# Nanobody variants against a Rhizobium toxin

A tyrosine on a helix of this Rhizobium toxin marks the binding site, offering its ring and hydroxyl among aliphatic and acidic side chains. From the helices, the site extends to the toxin's N-terminal strand.

Target sequence: MAAYRLTQTADARLSGIYEYSHLTFGEAQADAYLIDLHRIFELLAETPFMGRDCSELGTGLRRILHRRHVAFYRIMPEGVLIVYIIGADQLPEKHLRPDQ

Starting nanobody (VHH): QVQLVESGGGLVQPGGSLRLSCAASGFPRYELLLLTMGWFRQAPGQGLEAVAAISIGLGTTYYADSVKGRFTISRDNSKNTLYLQMNSLRAEDTAVYYCAAVRGGVSSRAGYYDYWGQGTLVTVSS

The predicted pose of the binder on its target:
């Protein structure tokens, strides 16, 4: 059964995304956005190649744009690992570690 | 502090029913929305077996083939409580039942789950 997991770094980014969304748009919008991200991550686990290859930023790294965020992930034997999440307007090199 | 506390175990006759509860505490709201919770069981001398799991935010479910049609997983998000309704119980359902949780998708693998309860014993015997 395919599943997704989050690194501690990706989890911390989701916490920040939720808090920002809650403060800016209210609880209902923040909840809906987070549930939607969860749905996309489940789809990604089942269809791991739907994101784009971005190995130039790290070995085996792929990315998927959803709404206002880009999620970076790796394909794993049992699904995918969500490594990092940035806002769609942010530069990947600024937020990713060079030694992956 | 994150805690999962199971209750509802006990002795029941074959064909009987039992409802297990797992109270979750210490999770902020955003974690609950991303949480998958499930039940695992371990019979004497056996490894952990996945029983059922549910995505708290999405409601997606998994059931082991051995329990389909007999067990129902559900949640009450207002009480932060996970339930397992076990009907038509058989001797082979005898096990310690563990509640587990993870921030991630539904999985039948115990190693995917980060939080665990202490377990509650279910004995199905005449």

All structures and outcomes here come from computation, not from measurement. Residues are numbered sequentially along each chain, without an antibody numbering scheme.

At the start, CDR1 lies against target Y18 and its helical neighbours, CDR2 meets the region around target H38, and CDR3 follows the N-terminal strand. Each round mutates the working design, meaning the best variant so far, and is judged against it.

## Round 1: Y30M

Y30M, in CDR1, is predicted to be deleterious. The binder's tyrosine rests against target S15 and Y18, whereas the methionine variant cannot be placed reliably on the toxin. A flexible chain may be a poor substitute for a flat ring here, and Y30 stays.

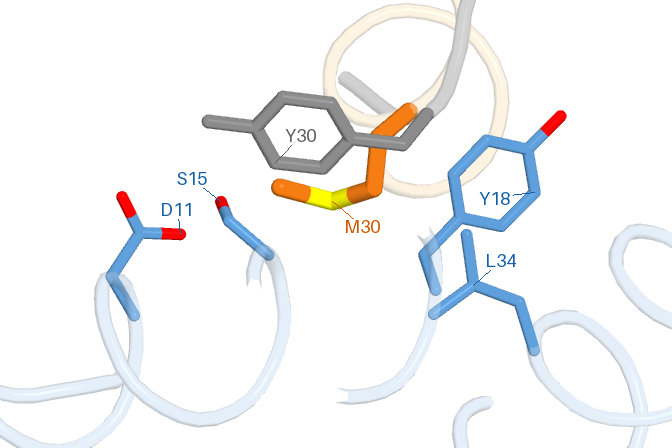
Y30M is shown with the old side chain in gray, the new one in orange, and target D11, S15, Y18 and L34 in blue. Throughout, dashed lines are the polar contacts of just the one model drawn; a bond that most other predictions lack is treated as absent in the text.

## Round 2: Y62W

The CDR2 mutation Y62W is predicted to be neutral and is not kept. Tyrosine leans on target M1, while the larger tryptophan finds no consistent partner. Losing that contact at no apparent cost suggests that it contributes little.

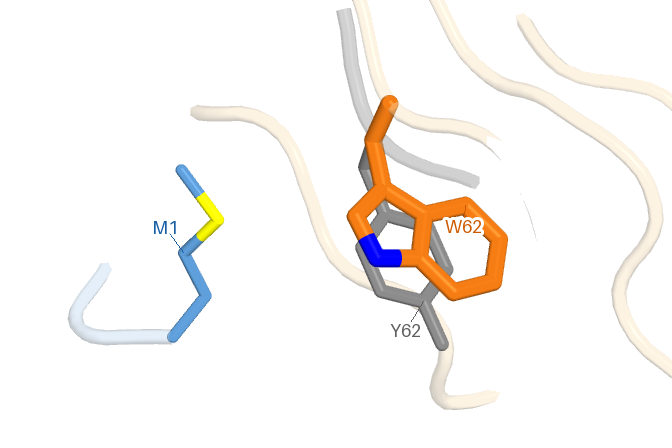
Y62W is shown beside target M1.

## Round 3: Y30L

With Y30L, predicted affinity falls, so the tyrosine remains. Its packing against target S15 and Y18 gives way to an uncertain binding geometry. Leucine and methionine are both hydrophobic, which suggests that this position needs something more, probably the broad face of a ring.

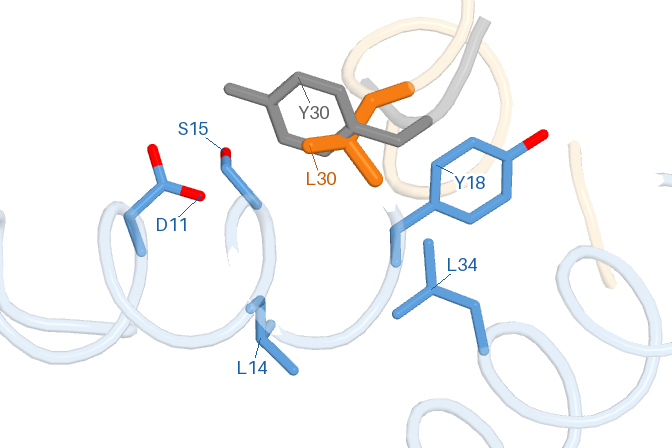
Y30L appears with target D11, L14, S15, Y18 and L34.

## Round 4: V106L

V106L, in CDR3, leaves predicted affinity about level and is set aside. Valine sits against target M1, while leucine only grazes M1, A2, A3 and E42. Binder R29 gains a hydrogen bond to target Y18, but neither this nor the added bulk yields a net benefit.

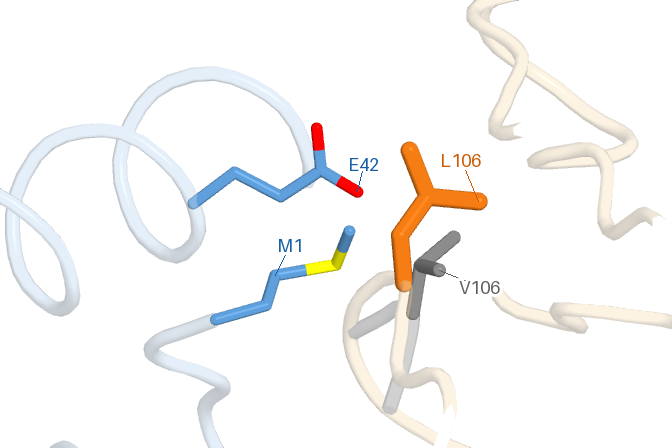
V106L is drawn with target M1 and E42.

## Round 5: V106I

V106I is also predicted to be neutral. Isoleucine keeps valine's branching near the backbone, yet trades its packing on target M1 for the same glancing contacts as leucine. Elsewhere, binder Y30 gains a hydrogen bond to target D11. Position 106 seems tolerant of aliphatic shape, and valine stays.

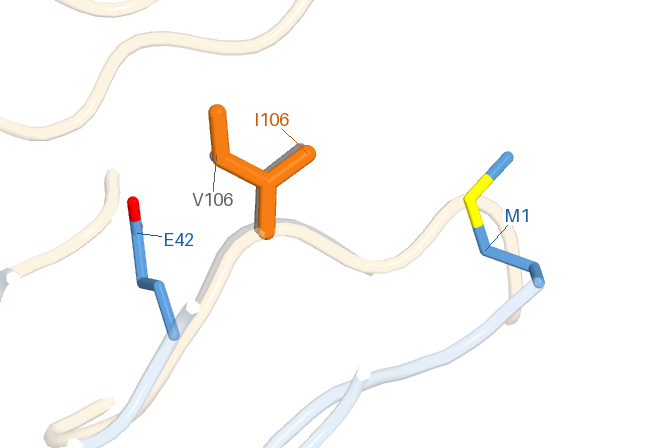
V106I is drawn with target M1 and E42.

## Round 6: L33Y

The L33Y variant is predicted to bind more weakly and is dropped. This CDR1 leucine nestles against D31, L34 and I35 on a target helix, and with tyrosine no dependable model of the complex emerges. The longer, rigid side chain may not fit the space that leucine fills.

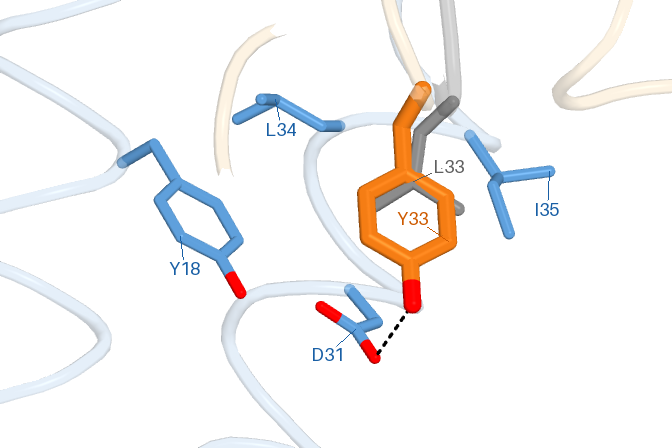
L33Y appears with target Y18, D31, L34 and I35.

## Round 7: L58M/S107N

Together, L58M/S107N are predicted to be neutral, and neither is retained. In CDR2, leucine contacts target I35, H38, R39 and E42, while methionine holds only H38 and R39. In CDR3, serine brushes target M1 and A3, and asparagine just M1.

Binder L33 also loses contact with target I35, and binder S55 its hydrogen bond to target H38, while binder R29 gains one to target Y18. These shifts may offset one another, but the mutations' separate effects are unknown.

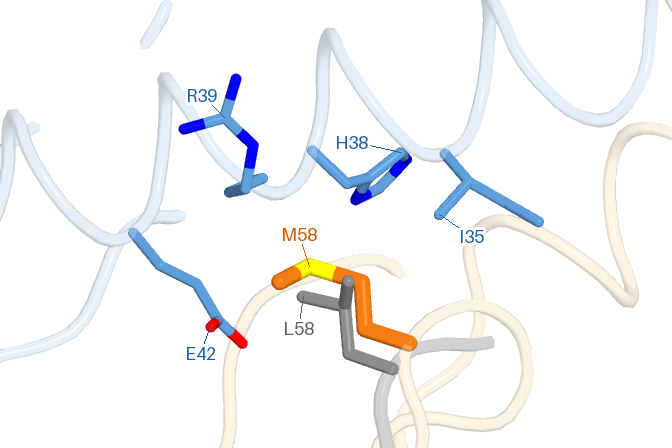
L58M is shown with target I35, H38, R39 and E42.

## Round 8: R29N

Predicted affinity falls with R29N, so arginine stays. This CDR1 residue lies along target E27 and forms salt bridges with E27 and D31. The asparagine variant has no trustworthy placement, plausibly because a short, uncharged amide cannot pair with this acidic patch in the same way.

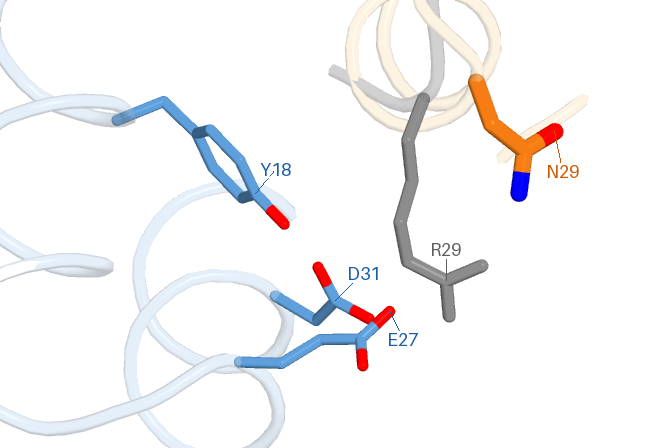
R29N appears with target Y18, E27 and D31.

## Round 9: R103Y

R103Y, in CDR3, is predicted to be deleterious and is discarded. Arginine presses against target D11 and forms a salt bridge with it. The tyrosine variant's contacts cannot be read with confidence, but removing the positive partner of that carboxylate is a likely cause.

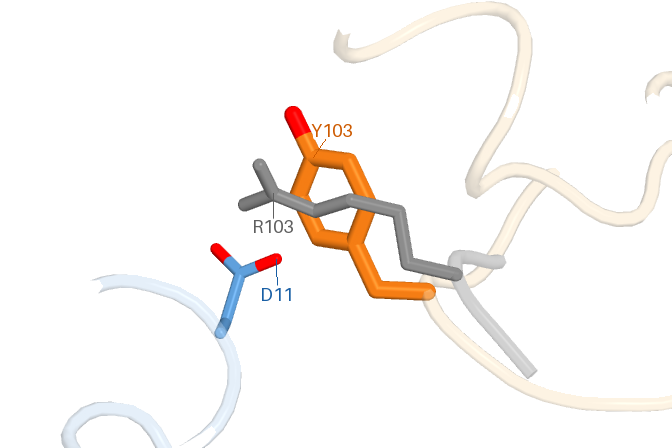
R103Y is shown beside target D11.

## Round 10: G57Y/R103Y

The G57Y/R103Y variant is predicted to bind far more weakly, leaving the working design unchanged. Beforehand, G57 in CDR2 skims target I35 and binder R103 pairs with target D11. Afterwards, the complex has no reliable arrangement. The drop exceeds that of R103Y alone, so G57Y appears to add harm in this background, perhaps by crowding the helix or straining the loop.

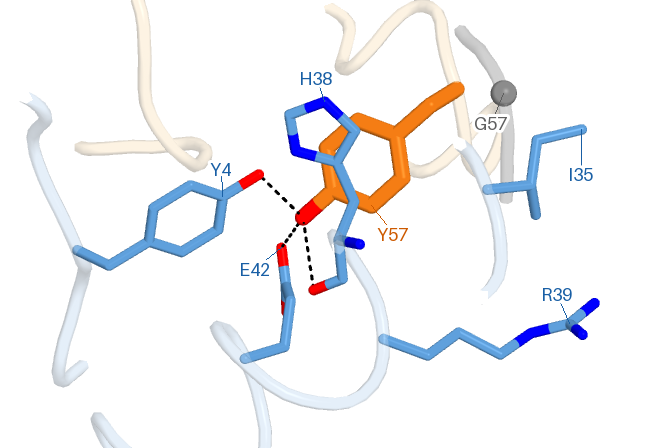
G57Y is drawn with target Y4, I35, H38, R39 and E42.

## Round 11: Y30W/L34I

With Y30W/L34I, predicted affinity rises sharply, and this CDR1 pair enters the working design. Tryptophan keeps the tyrosine's contacts with target S15 and Y18, extends to D11 and L14, and hydrogen-bonds to S15. At binder position 34, isoleucine retains target L34 and H38 but gives up L14.

Target Y18 also becomes more enclosed, as binder R29 and L33 now pack against it and R29 hydrogen-bonds to it. The larger ring may use room that isoleucine leaves near target L14, though neither mutation is tested alone and the credit belongs to the pair.

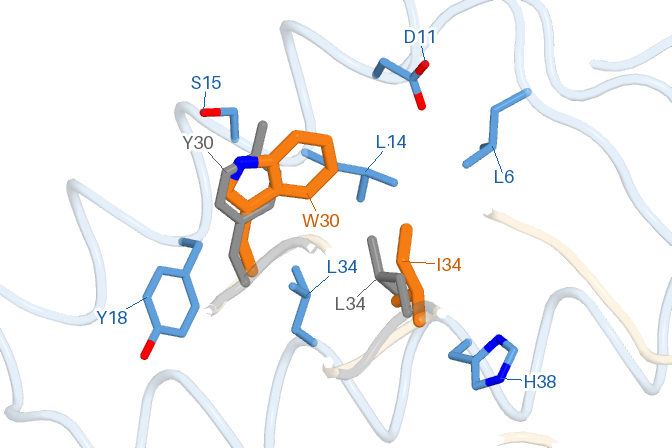
Y30W/L34I appears with target L6, D11, L14, S15, Y18, L34 and H38.

## Round 12: R29K

R29K is predicted to be deleterious and is not adopted. Lysine preserves the salt bridges to target E27 and D31, but loses arginine's packing against Y18 and E27 and its hydrogen bond to Y18. A new backbone hydrogen bond from binder V106 to target E42 does not compensate. Taken with R29N, this suggests that the reach and flat guanidinium group of arginine matter beyond charge alone.

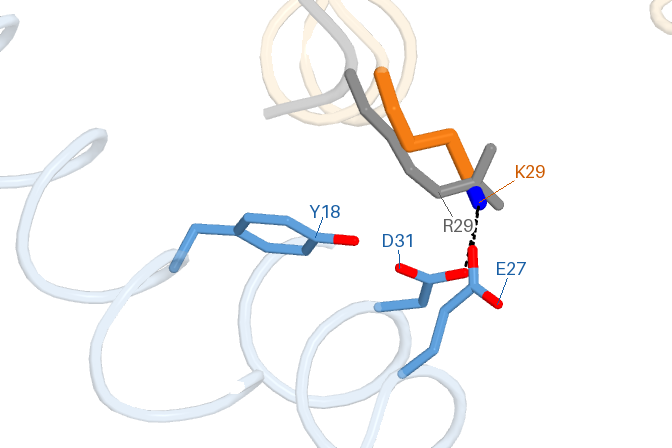
R29K is shown with target Y18, E27 and D31.

## Round 13: Y62F

Y62F makes no appreciable difference to predicted affinity, and tyrosine stays. Either ring rests on target M1, so the hydroxyl looks dispensable, in keeping with the tolerance seen for Y62W.

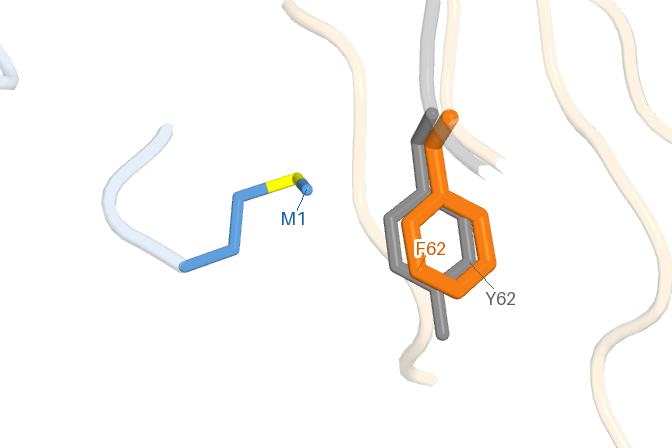
Y62F is drawn beside target M1.

## Round 14: V102Y

V102Y, in CDR3, is predicted to be strongly beneficial and is carried forward. Valine touches target R5 in the starting complex but has no persistent contact in the working design. Tyrosine makes only light contact with target A3, Y4 and R5.

Meanwhile, binder R29 gains packing against target D31 and loses its hydrogen bond to Y18, and binder D114 loses its salt bridge to target R5. These contacts do not explain so large a gain. The ring might support the conformation of CDR3, but that is conjecture.

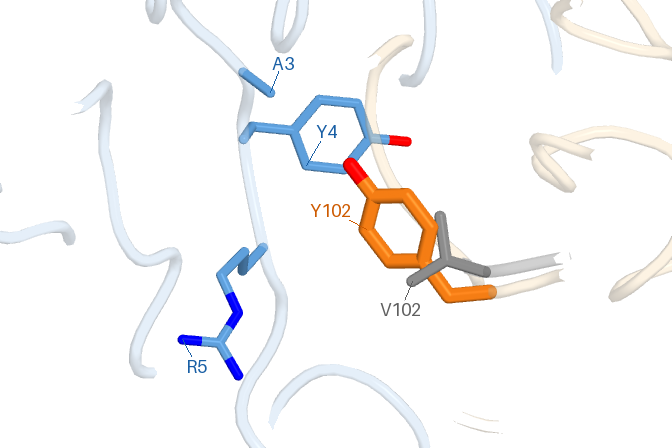
V102Y appears with target A3, Y4 and R5.

## Round 15: G57S

The G57S variant is predicted to bind more tightly and becomes the working design. Where glycine hardly reaches target I35, serine settles against it, while neighbouring binder L58 gives up that contact. A small side chain may fill a gap too narrow for the tyrosine of round 10.

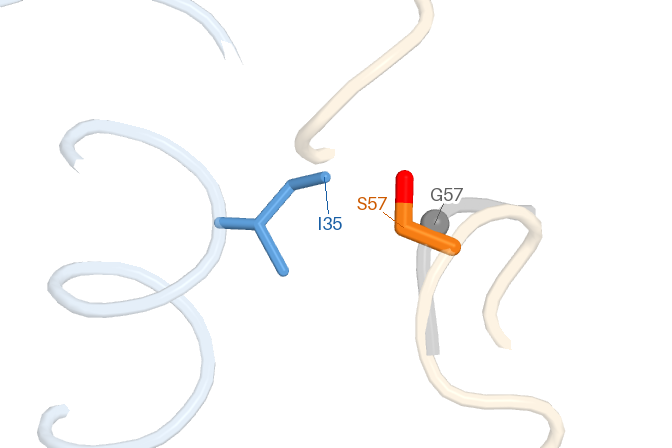
G57S is shown beside target I35.

## Round 16: Y112D

Y112D, in CDR3, is predicted to be neutral and is not taken up. Tyrosine lies against target A3 and R5. Aspartate loses A3 but stays against R5, adding a salt bridge and a backbone hydrogen bond to it.

Binder Y102 also closes on target R5, and binder R109 hydrogen-bonds to the backbone of target M1 and E78. The new polar contacts may only repay the lost ring packing and the cost of stripping water from charged groups.

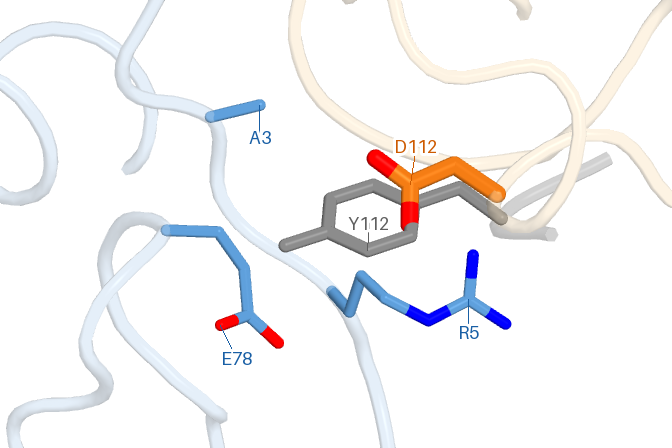
Y112D is drawn with target A3, R5 and E78.

## Round 17: W30H

Predicted affinity holds roughly steady with W30H, so tryptophan remains. In the working design it contacts target L14, S15 and Y18. Histidine keeps S15 and Y18 and hydrogen-bonds to S15, while binder R29 loses its packing against target Y18. Given the earlier results for methionine and leucine, an aromatic ring seems to matter more here than its size.

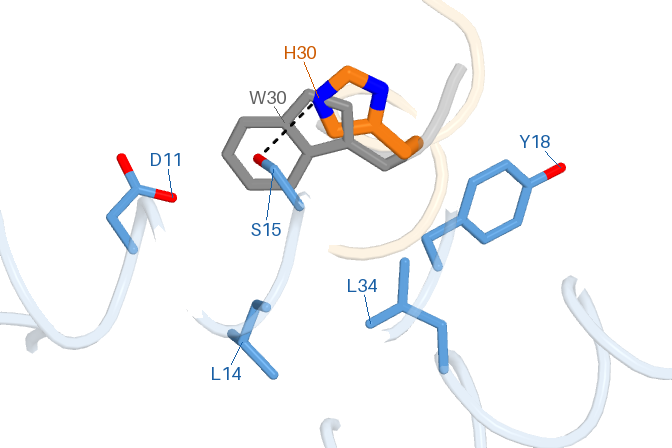
W30H appears with target D11, L14, S15, Y18 and L34.

## The final design: Y30W/L34I/G57S/V102Y

The best design overall combines the mutations of rounds 11, 14 and 15. It is predicted to bind far more tightly than the start, and its interface is modelled with confidence.

Final sequence: QVQLVESGGGLVQPGGSLRLSCAASGFPRWELLILTMGWFRQAPGQGLEAVAAISISLGTTYYADSVKGRFTISRDNSKNTLYLQMNSLRAEDTAVYYCAAYRGGVSSRAGYYDYWGQGTLVTVSS

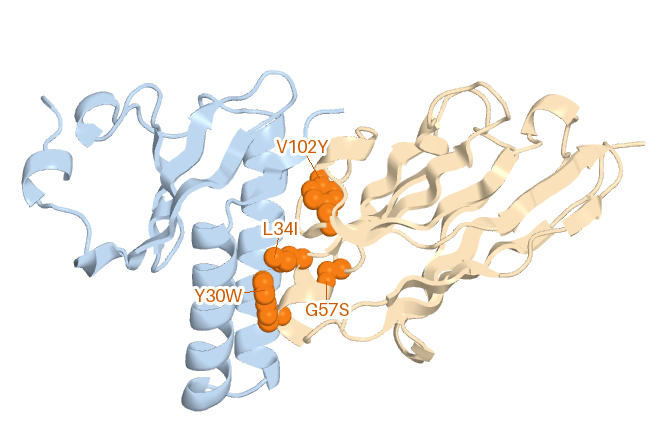
The whole final complex shows the target in pale blue and the binder in pale orange, with the side chains of Y30W/L34I/G57S/V102Y as orange spheres.

## What this target wants from a binder

Around target Y18, the predictions favor a closely fitted CDR1: arginine at binder position 29 for target E27 and D31, an aromatic ring at 30, and leucine at 33. Isoleucine at 34 is supported as part of the pair with W30.

In CDR2, they favor a small residue, serine, at 57 against target I35. Nearby, binder S55 and T60 hydrogen-bond to target H38 and E42 respectively, though neither position is varied.

In CDR3, they favor arginine at 103 for target D11 and, for less clear reasons, tyrosine at 102. The backbone pairing of binder G105 with target Y4 and the salt bridge from binder R109 to target E78 appear in both the starting and final designs, but their importance is untested. Binder positions 62, 106 and 112 tolerate the substitutions tried, as do 58 and 107 when changed together.

The predictions argue against methionine or leucine at binder position 30, asparagine or even lysine at 29, and tyrosine at 33, 103 and probably 57.